# Antibody Fv edits against a Rogunavirus minor capsid protein

The target is a minor capsid protein from Rogunavirus, or possibly one domain of it.

Target sequence: MITATCVMTNGSFTLLNEYEFKLDPINDQVEIVSDDGFAWKLHNEFDGYYGCNDAKGKHVSFLVYE

Starting Fv, numbered sequentially along each chain: VH: QVQLVQSGAEVKKPGASVKVSCKASGYTFKTNLLGWFRQAPGQGLEWIGDIITSSGSANYNEIFKGKATMTADTSTNTAYMELSSLRSEDTAVYYCSRFDLDPGFAYWGQGTLVTVSS VL: DIQMTQRPDSLSASVGDRVTMSCKSSQSLYNSDKGKNFLTWYQQKPGQPPKLLIYWASTRASGVPDRFSGSGSGTDFTFTISSLQPEDIATYYCQNGKDEPATFGQGTKVEIK

Structure prediction before any mutation:
């Protein structure tokens, strides 16, 4: 499994932790499970970043190294 | 050599806005996370927020939400931080800094003094 | 938010003296995933940006003289200058790198007697 490093958090993820993720190349998304066990679908933010906003507008983002 | 060069000092009246620039050189701007900080005279540093310069995605310290707006222009390798509704307590030196996973905020701009006086 | 408290606010020492200062955080800075304490020490001289000296509590950044060191874990951290030099006159800041928002101590100002 490929891992990603959390570089922006809303509290559901631990900053600078590595997370396992599943790449969905068809939708250009990744799925990462938060610390409390919920699956999050994240969008490509270019240059190895994947992220999304939560319902409150806080951003989560992950960096994937090649 | 990695460099971050910021725009020059600004003097503003209360209620105005200011836009500080931070131009990167010596690396491709798109691949880095950039932080903005401020330091009031004689005080410590405060984190304003971070921006992913490739996408414009940003997180803000709650105390700056609605006050600061960060943007980036990858075509010019320049990031911007705009402060709105300026007050005298916004008088500070404002810094941009590049974040790397190892070692963190190692590269800093020279700082931009913003003075807000009535 | 993680609050960072530095002691002392200022100190005065002679060239060649061993200088120590403390930084306490309101929450643990230990990251079990990386096995590191996410605490950074900066040096700042008047009119200059901060300079990163120590990260992960005890790792010296590239090009930083070995007289500078950091130690501690969890919530209690110490920064040491083993033999104070005239060019070490500065304010030193600790920074929480564990969680957002990034937060800094109020600084310890170091002066020569």
């Amino acid at each position: 499994m490929i891992t990603a490093t959390c570089v922006m958090t809303n509290g559901s993820f631990t900053l600078l932790n590595e997370y396992e993720f599943k790449l969905d190349p068809i939708n250009d998304q990744v799925e990462i499970v938060s610390d409390d066990g919920f699956a999050w679908k994240l969008h490509n933010e270019f240059d190895g970043y994947y992220g999304c906003n939560d319902a409150k507008g806080k951003h989560v983002s992950f960096l994937v190294y090649e | 050599q990695v460099q971050l060069v910021q725009s020059g000092a600004e003097v503003k009246k209360p209620g105005a806005s200011v836009k500080v620039s931070c131009k990167a050189s010596g690396y491709t701007f798109k691949t880095n996370l950039l932080g903005w900080f401020r330091q009031a005279p004689g005080q410590g540093l405060e984190w304003i927020g971070d921006i992913i310069t490739s996408s414009g995605s940003a997180n803000y310290n709650e105390i700056f939400k609605g006050k600061a707006t960060m943007t980036a222009d990858t075509s010019t390798n320049t990031a911007y931080m705009e402060l709105s509704s300026l007050r005298s307590e916004d008088t500070a030196v404002y810094y941009c800094s590049r974040f790397d996973l190892d070692p963190g905020f190692a590269y800093w701009g020279q700082g931009t003094l913003v003075t807000v006086s009535s | 938010d993680i609050q960072m408290t530095q002691r002392p606010d200022s100190l005065s020492a002679s060239v060649g003296d061993r200088v120590t200062m403390s930084c306490k955080s309101s929450q643990s800075l230990y990251n079990s995933d990386k096995g590191k304490n996410f605490l950074t020490w900066y040096q700042q001289k008047p009119g200059q940006p901060p300079k990163l000296l120590i990260y992960w509590a005890s790792t010296r950044a590239s090009g930083v003289p070995d007289r500078f060191s950091g130690s501690g874990s969890g919530t209690d951290f110490t920064f040491t200058i083993s033999s104070l030099q005239p060019e070490d006159i500065a304010t030193y800041y600790c920074q929480n790198g564990k969680d957002e928002p990034a937060t800094f101590g109020q600084g310890t100002k170091v002066e020569i007697k």

All structures and statements about binding here come from computation, not experiment.

## VH T31H/F99M

VH T31, in CDR-H1, grazes target Y49, while VH F99, in CDR-H3, rests against target L16. With both replaced, the modelled interaction gets much weaker than in the starting design, which remains the running best. The variant has no reliable placement. Losing the aromatic ring or enlarging VH 31 could be responsible.

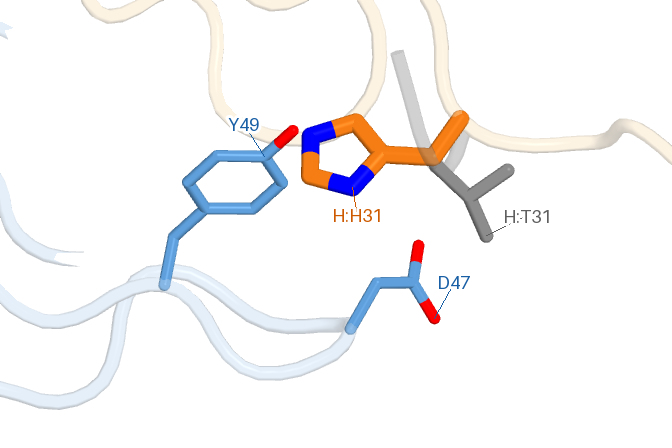
VH T31H overlaid on the earlier pose near target D47 and Y49, with the old side chain gray, the new one orange and target residues blue. Dashes in these pictures mark polar contacts in a single prediction; the description keeps to bonds found in a majority of the models.

## VH K30A/A58L

VH K30 lies at the fringe of target D47, and VH A58, in CDR-H2, brushes target M8 and H59. The pair is predicted to destabilize the complex and is dropped. Both new residues stay marginal, but VH N59 loses its packing against target M8, so the larger leucine may disturb its neighbor.

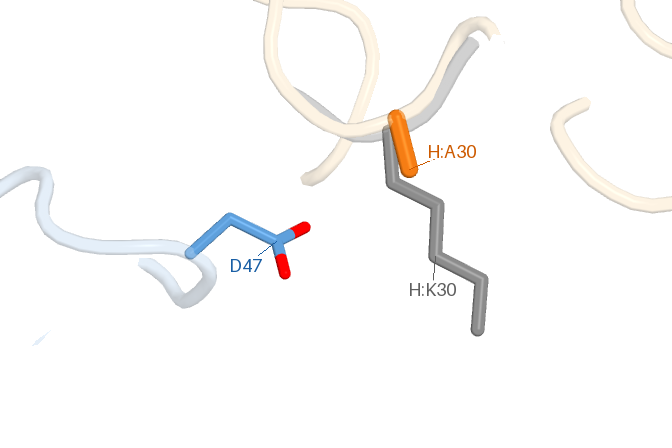
VH K30A beside target D47.

## VL N31T/D33L

In CDR-L1, VL N31 hydrogen-bonds to target N17, while VL D33 contacts N17 and bonds to the backbone of target E18. Replacing them makes the modelled interaction much weaker, and the starting design stays. No dependable pose emerges. A shorter threonine and a nonpolar leucine probably cannot satisfy this polar strand edge.

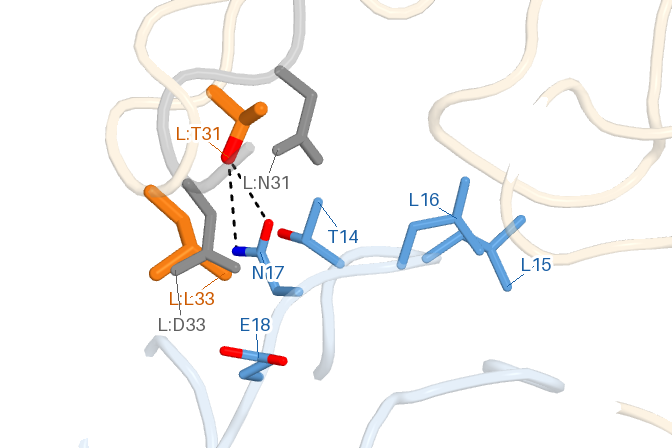
VL N31T/D33L along target T14 to E18.

## VH N59I/F99L

VH N59 lies against target M8 and H59 and bonds to the backbone of target T9 and H59; VH F99 meets target L16. These edits are predicted to destabilize the complex greatly and are discarded. The binding geometry becomes uncertain. Isoleucine lacks the amide and leucine lacks the ring, but their effects cannot be separated.

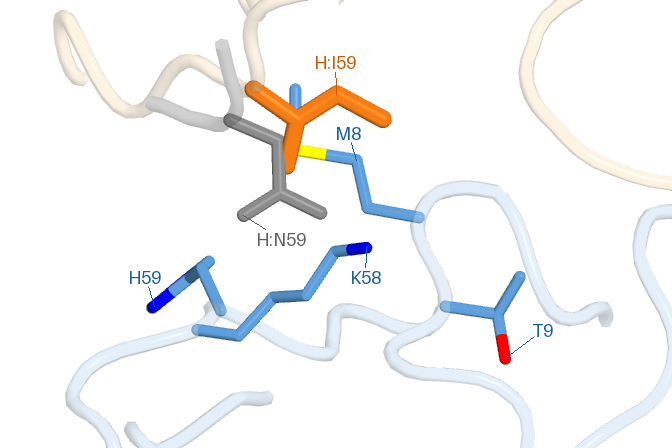
VH N59I near target M8, T9, K58 and H59.

## VL D33Q

VL D33 touches target N17 and bonds to the target E18 backbone. With glutamine here, the modelled interaction gets stronger, and this design becomes the running best. VL Q33 keeps both contacts and also packs against E18. Its extra reach probably helps, as may the removal of a negative charge beside a glutamate.

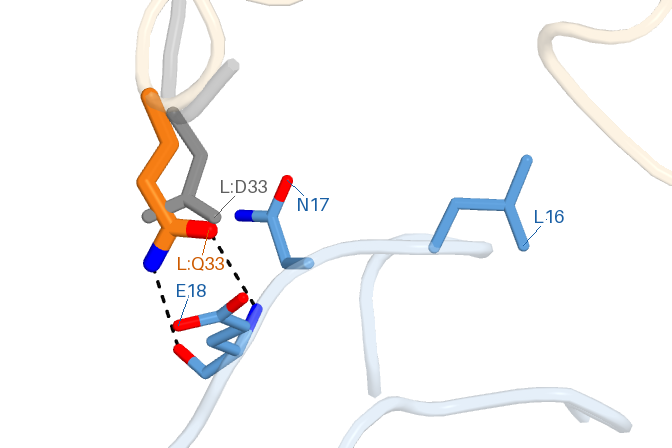
VL D33Q beside target L16, N17 and E18.

## VH S57G/L101G

In the running best, VH S57 hydrogen-bonds to target E45 and H59 and rests against H59, while VH L101 contacts target T5 and L63. The two glycines are predicted to destabilize the complex and are not kept. VH G57 only skims target M8 and H59, and VH G101 skims target L16. A new bond from VH N32 to target D47 apparently cannot offset the lost side chains.

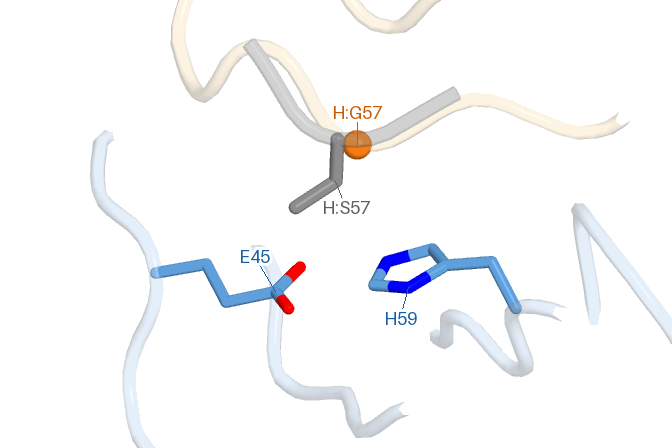
VH S57G near target E45 and H59.

## VH T31D/I52L

VH T31 now bonds through its backbone to target Y49, and VH I52, in CDR-H2, sits against target M8 and Y49. The modelled interaction gets weaker, so the running best stands. Both positions retain their contacts, and VH S54 gains one with target F46. The contacts do not explain the loss, though the added aspartate near target D47 might be repelled.

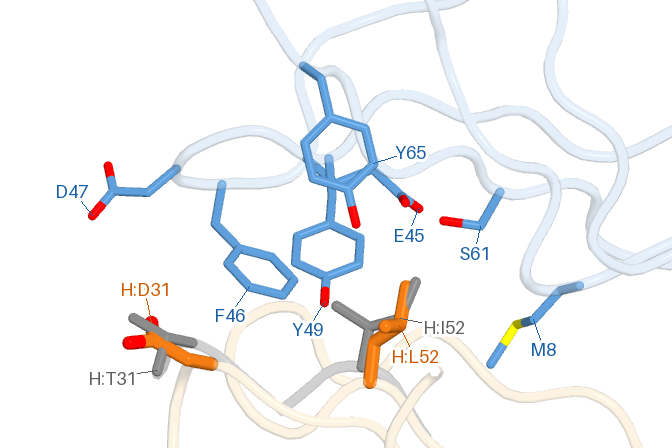
VH T31D/I52L with target residues including M8, D47 and Y49.

## VH S57A

This edit removes the hydroxyl that bonds to target E45 and H59. Predicted stability is about the same, and serine is retained. Alanine still contacts H59, and VH N32 gains a bond to target D47. The serine's bonds thus appear dispensable, or their loss is compensated.

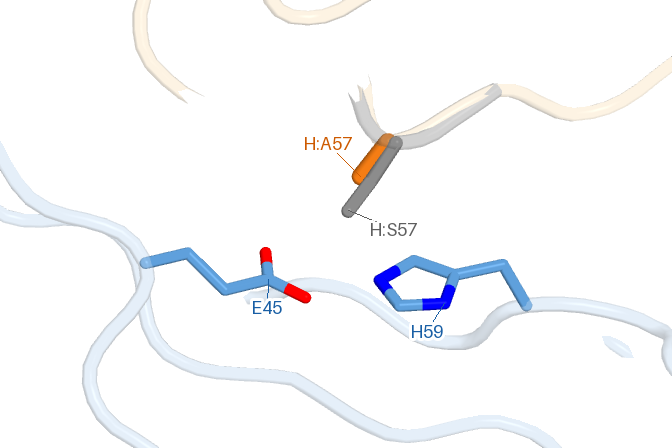
VH S57A near target E45 and H59.

## VL G97S

VL G97, in CDR-L3, makes glancing contact with target L15 and L16. Serine leaves the modelled interaction essentially unchanged and is not adopted. It only brushes L16, suggesting room for a small side chain but little to gain from one.

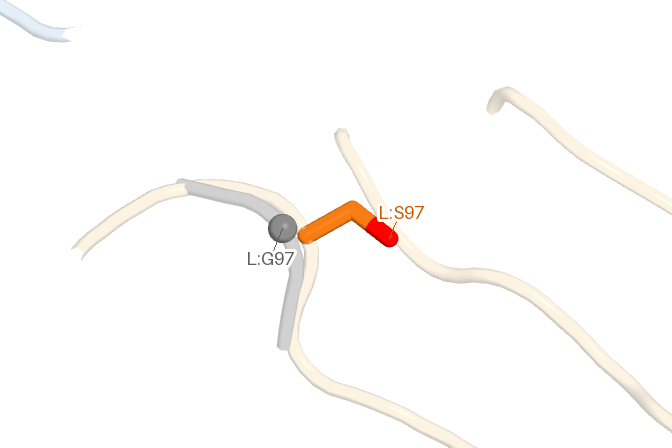
VL G97S, with no target residue close enough to draw.

## VH S57K

Lysine replaces the serine that engages target E45 and H59. The edit is predicted to destabilize the complex greatly and is rejected. VH K57 forms a salt bridge with E45 and contacts target Y49, but the Fv binds in a different pose. Since alanine is tolerated, the long, charged side chain probably does not fit the original arrangement.

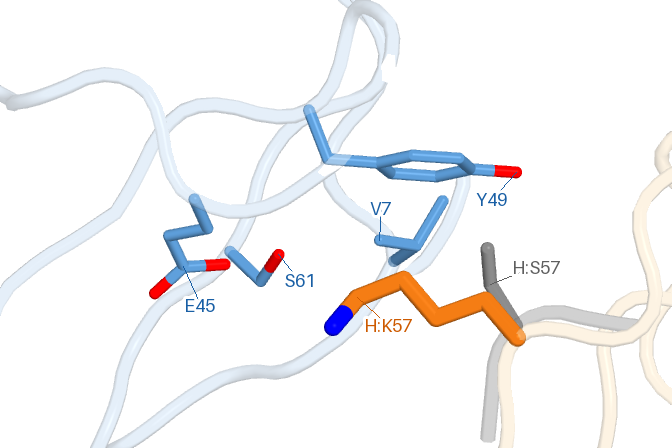
VH S57K with target V7, E45, Y49 and S61, the old binder overlaid on the new pose.

## VH I52L and VL Q33N

VH I52 contacts target M8 and Y49, while VL Q33 lies along target N17 and E18 and bonds to the E18 backbone. Here the modelled interaction gets weaker, and neither edit is carried forward. Both new residues keep these contacts; VH S54 gains target F46, while VH S55 loses target E45. A small shift in CDR-H2 or a poorer fit of the shorter amide could account for the result.

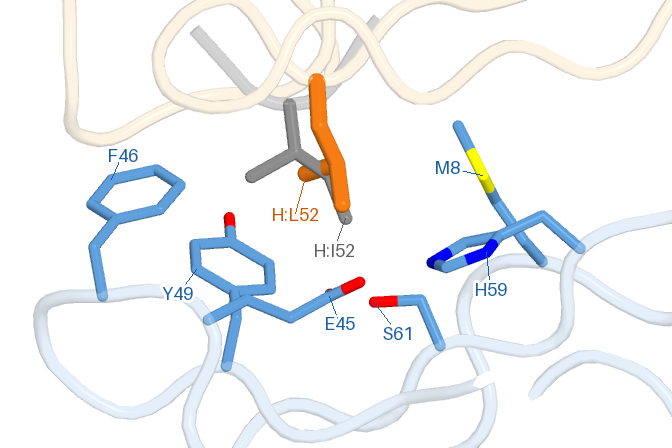
VH I52L with target residues including M8, E45, F46 and Y49.

## VH I52T and VL E100P

VH I52 spans target M8 and Y49, and VL E100, in CDR-L3, contacts target T9. A large destabilization is predicted, leaving the running best in place. VH T52 holds Y49 but loses M8, while VL P100 touches T9 and target L15, and VH S54 picks up target F46. Reduced hydrophobic bulk at VH 52 and a proline constraint on CDR-L3 are both plausible causes.

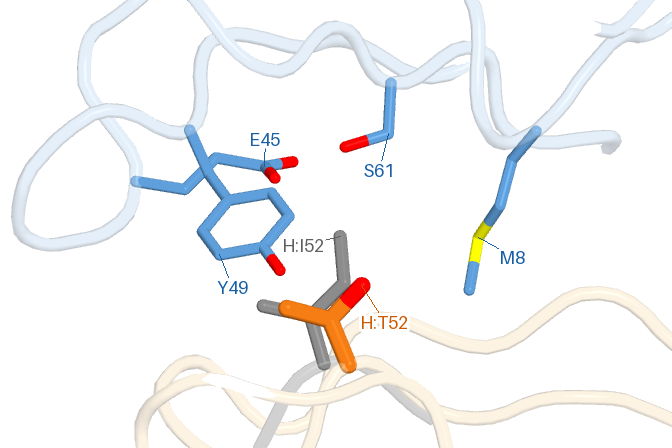
VH I52T near target M8, E45, Y49 and S61.

## VH N59A

VH N59 contacts target M8, K58 and H59 and bonds to the backbone of target T9 and H59. Despite this network, alanine leaves predicted stability about level; it is not kept. Only the M8 contact survives. The asparagine's bonds may merely repay the cost of shedding water, which points to isoleucine's bulk or to VH F99L as the trouble in VH N59I/F99L.

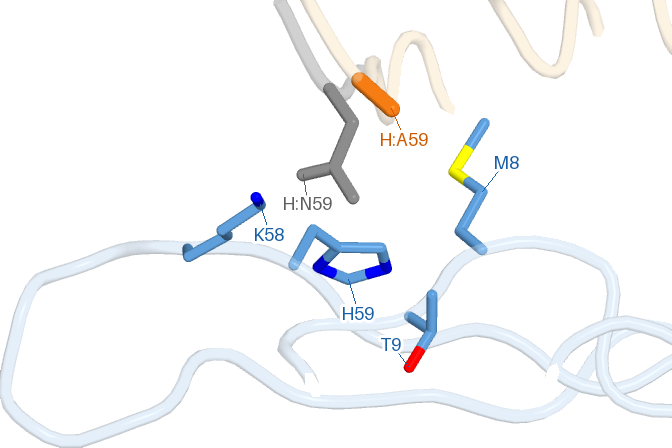
VH N59A near target M8, T9, K58 and H59.

## VH F99G and VL G97E

VH F99 rests against target L16, and VL G97 grazes target L15 and L16. The modelled interaction gets much weaker, and the pair is dropped. The Fv cannot be placed with confidence. Removing a ring and adding a charge near these leucines may both undermine a hydrophobic patch.

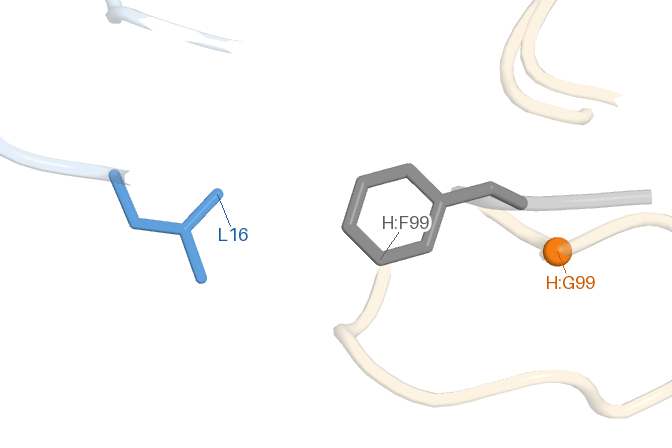
VH F99G overlaid on the earlier pose beside target L16.

## VH D50L/I52L

VH D50, in CDR-H2, only just reaches target M8, while VH I52 contacts M8 and target Y49. The pair is predicted to stabilize the complex and joins VL D33Q in the running best. VH L50 now packs against M8, VH L52 lies against target E45 and Y49, and VH N59 loses its M8 contact. Leucine likely suits the methionine's surroundings better than a carboxylate does. Both earlier designs with VH I52L score as weaker in the model, which hints that VH D50L matters, but neither edit is tested alone.

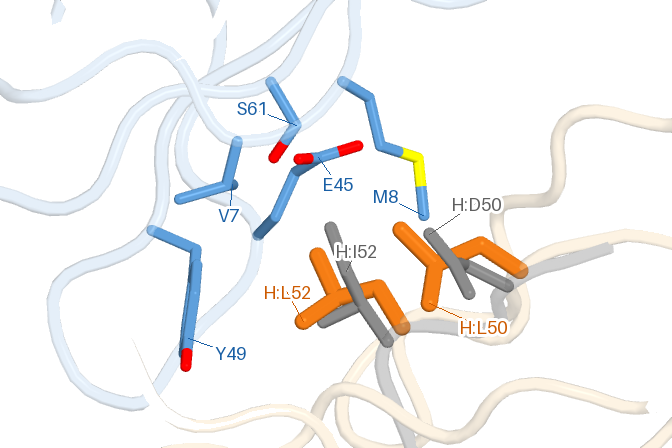
VH D50L/I52L with target V7, M8, E45, Y49 and S61.

## VH L34I/P103T

Neither VH L34, in CDR-H1, nor VH P103, in CDR-H3, touches the target consistently. Even so, the modelled interaction gets stronger, and both edits enter the running best. The new residues also lack steady contacts, but others rearrange. VH L33 and N59 gain target M8, and VH S54 gains target D47; VH L33 loses target Y49, VH L50 loses M8, and VH L101 loses target T5. The benefit is probably indirect, through loop shape.

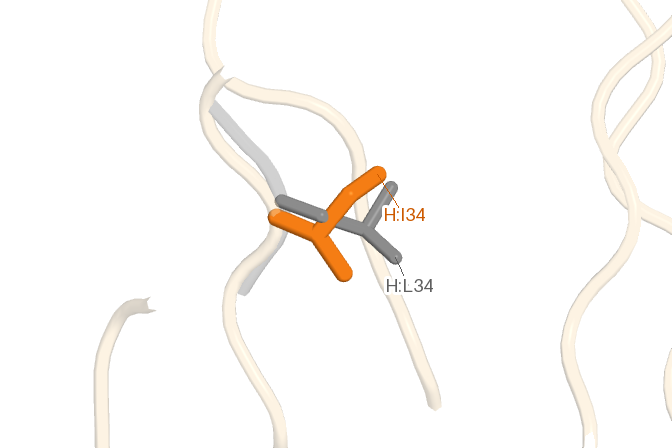
VH L34I, with no target residue within drawing range.

## VL G97A/A102P

VL G97 skims target L15 and L16, and VL A102, also in CDR-L3, has no lasting target contact. The pair neither stabilizes nor destabilizes the predicted complex appreciably and is left out. Contacts at both positions stay as they were, consistent with a peripheral role.

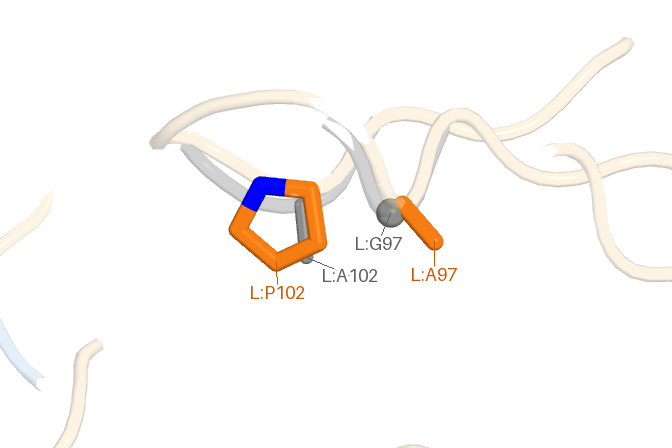
VL G97A/A102P, with no target residue near enough to show.

## VH K30E/F99I

VH K30 now brushes target Y49 and Y65, and VH F99 still contacts target L16. The modelled interaction gets weaker, so the running best holds. VH E30 only grazes Y49, and VH I99 has no steady contact; VH L101 gains target V7, while VH S54 loses target F46. Losing the L16 contact is a likely cause, although the charge reversal may contribute.

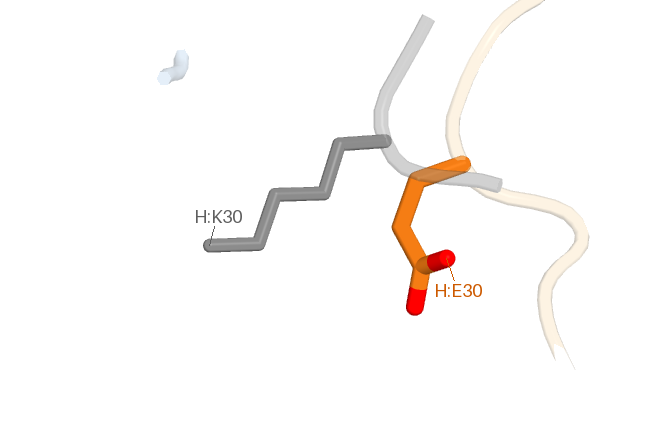
VH K30E, with no target residue close enough to draw.

## VH L34I/D50L/I52L/P103T and VL D33Q

The best design overall carries these edits. Its modelled interaction is much stronger than that of the starting Fv, and its interface is confidently predicted.

Final sequence: VH: QVQLVQSGAEVKKPGASVKVSCKASGYTFKTNLIGWFRQAPGQGLEWIGLILTSSGSANYNEIFKGKATMTADTSTNTAYMELSSLRSEDTAVYYCSRFDLDTGFAYWGQGTLVTVSS VL: DIQMTQRPDSLSASVGDRVTMSCKSSQSLYNSQKGKNFLTWYQQKPGQPPKLLIYWASTRASGVPDRFSGSGSGTDFTFTISSLQPEDIATYYCQNGKDEPATFGQGTKVEIK

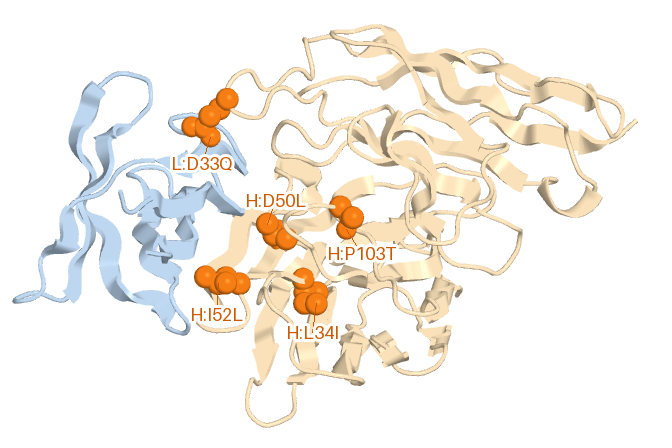
The whole final complex, with the target pale blue, the binder pale orange and side chains that differ from the start as orange spheres.

The predictions favor hydrophobic side chains facing the target's nonpolar residues: VH L33 against V7 and M8, VH L52 against Y49, and the rings of VH F99 and VL F38 against L16. Every design that replaces VH F99 is predicted to bind more weakly, though each also carries another edit. Leucine at VH 50 is favored together with VH L52, and VH I34 with T103 appears to help without touching the target.

The strand edge at target N17 and E18 favors polar partners, namely VL N31, a neutral glutamine at VL 33, and VL K34 for a salt bridge to E18. Elsewhere, VH N32 bonds to target D47 and Y49, VH S54 to the target E45 backbone, and VL E100 to the target T9 backbone. VH 57 and 59, facing target H59, suit compact residues, and each tolerates alanine.

The clearest edit to avoid is lysine at VH 57, despite its salt bridge. On the evidence of paired edits, the predictions also disfavor removing the VH 99 ring, shrinking VH 52 or 101, and giving up the hydrogen-bonding groups at VL 31 and 33.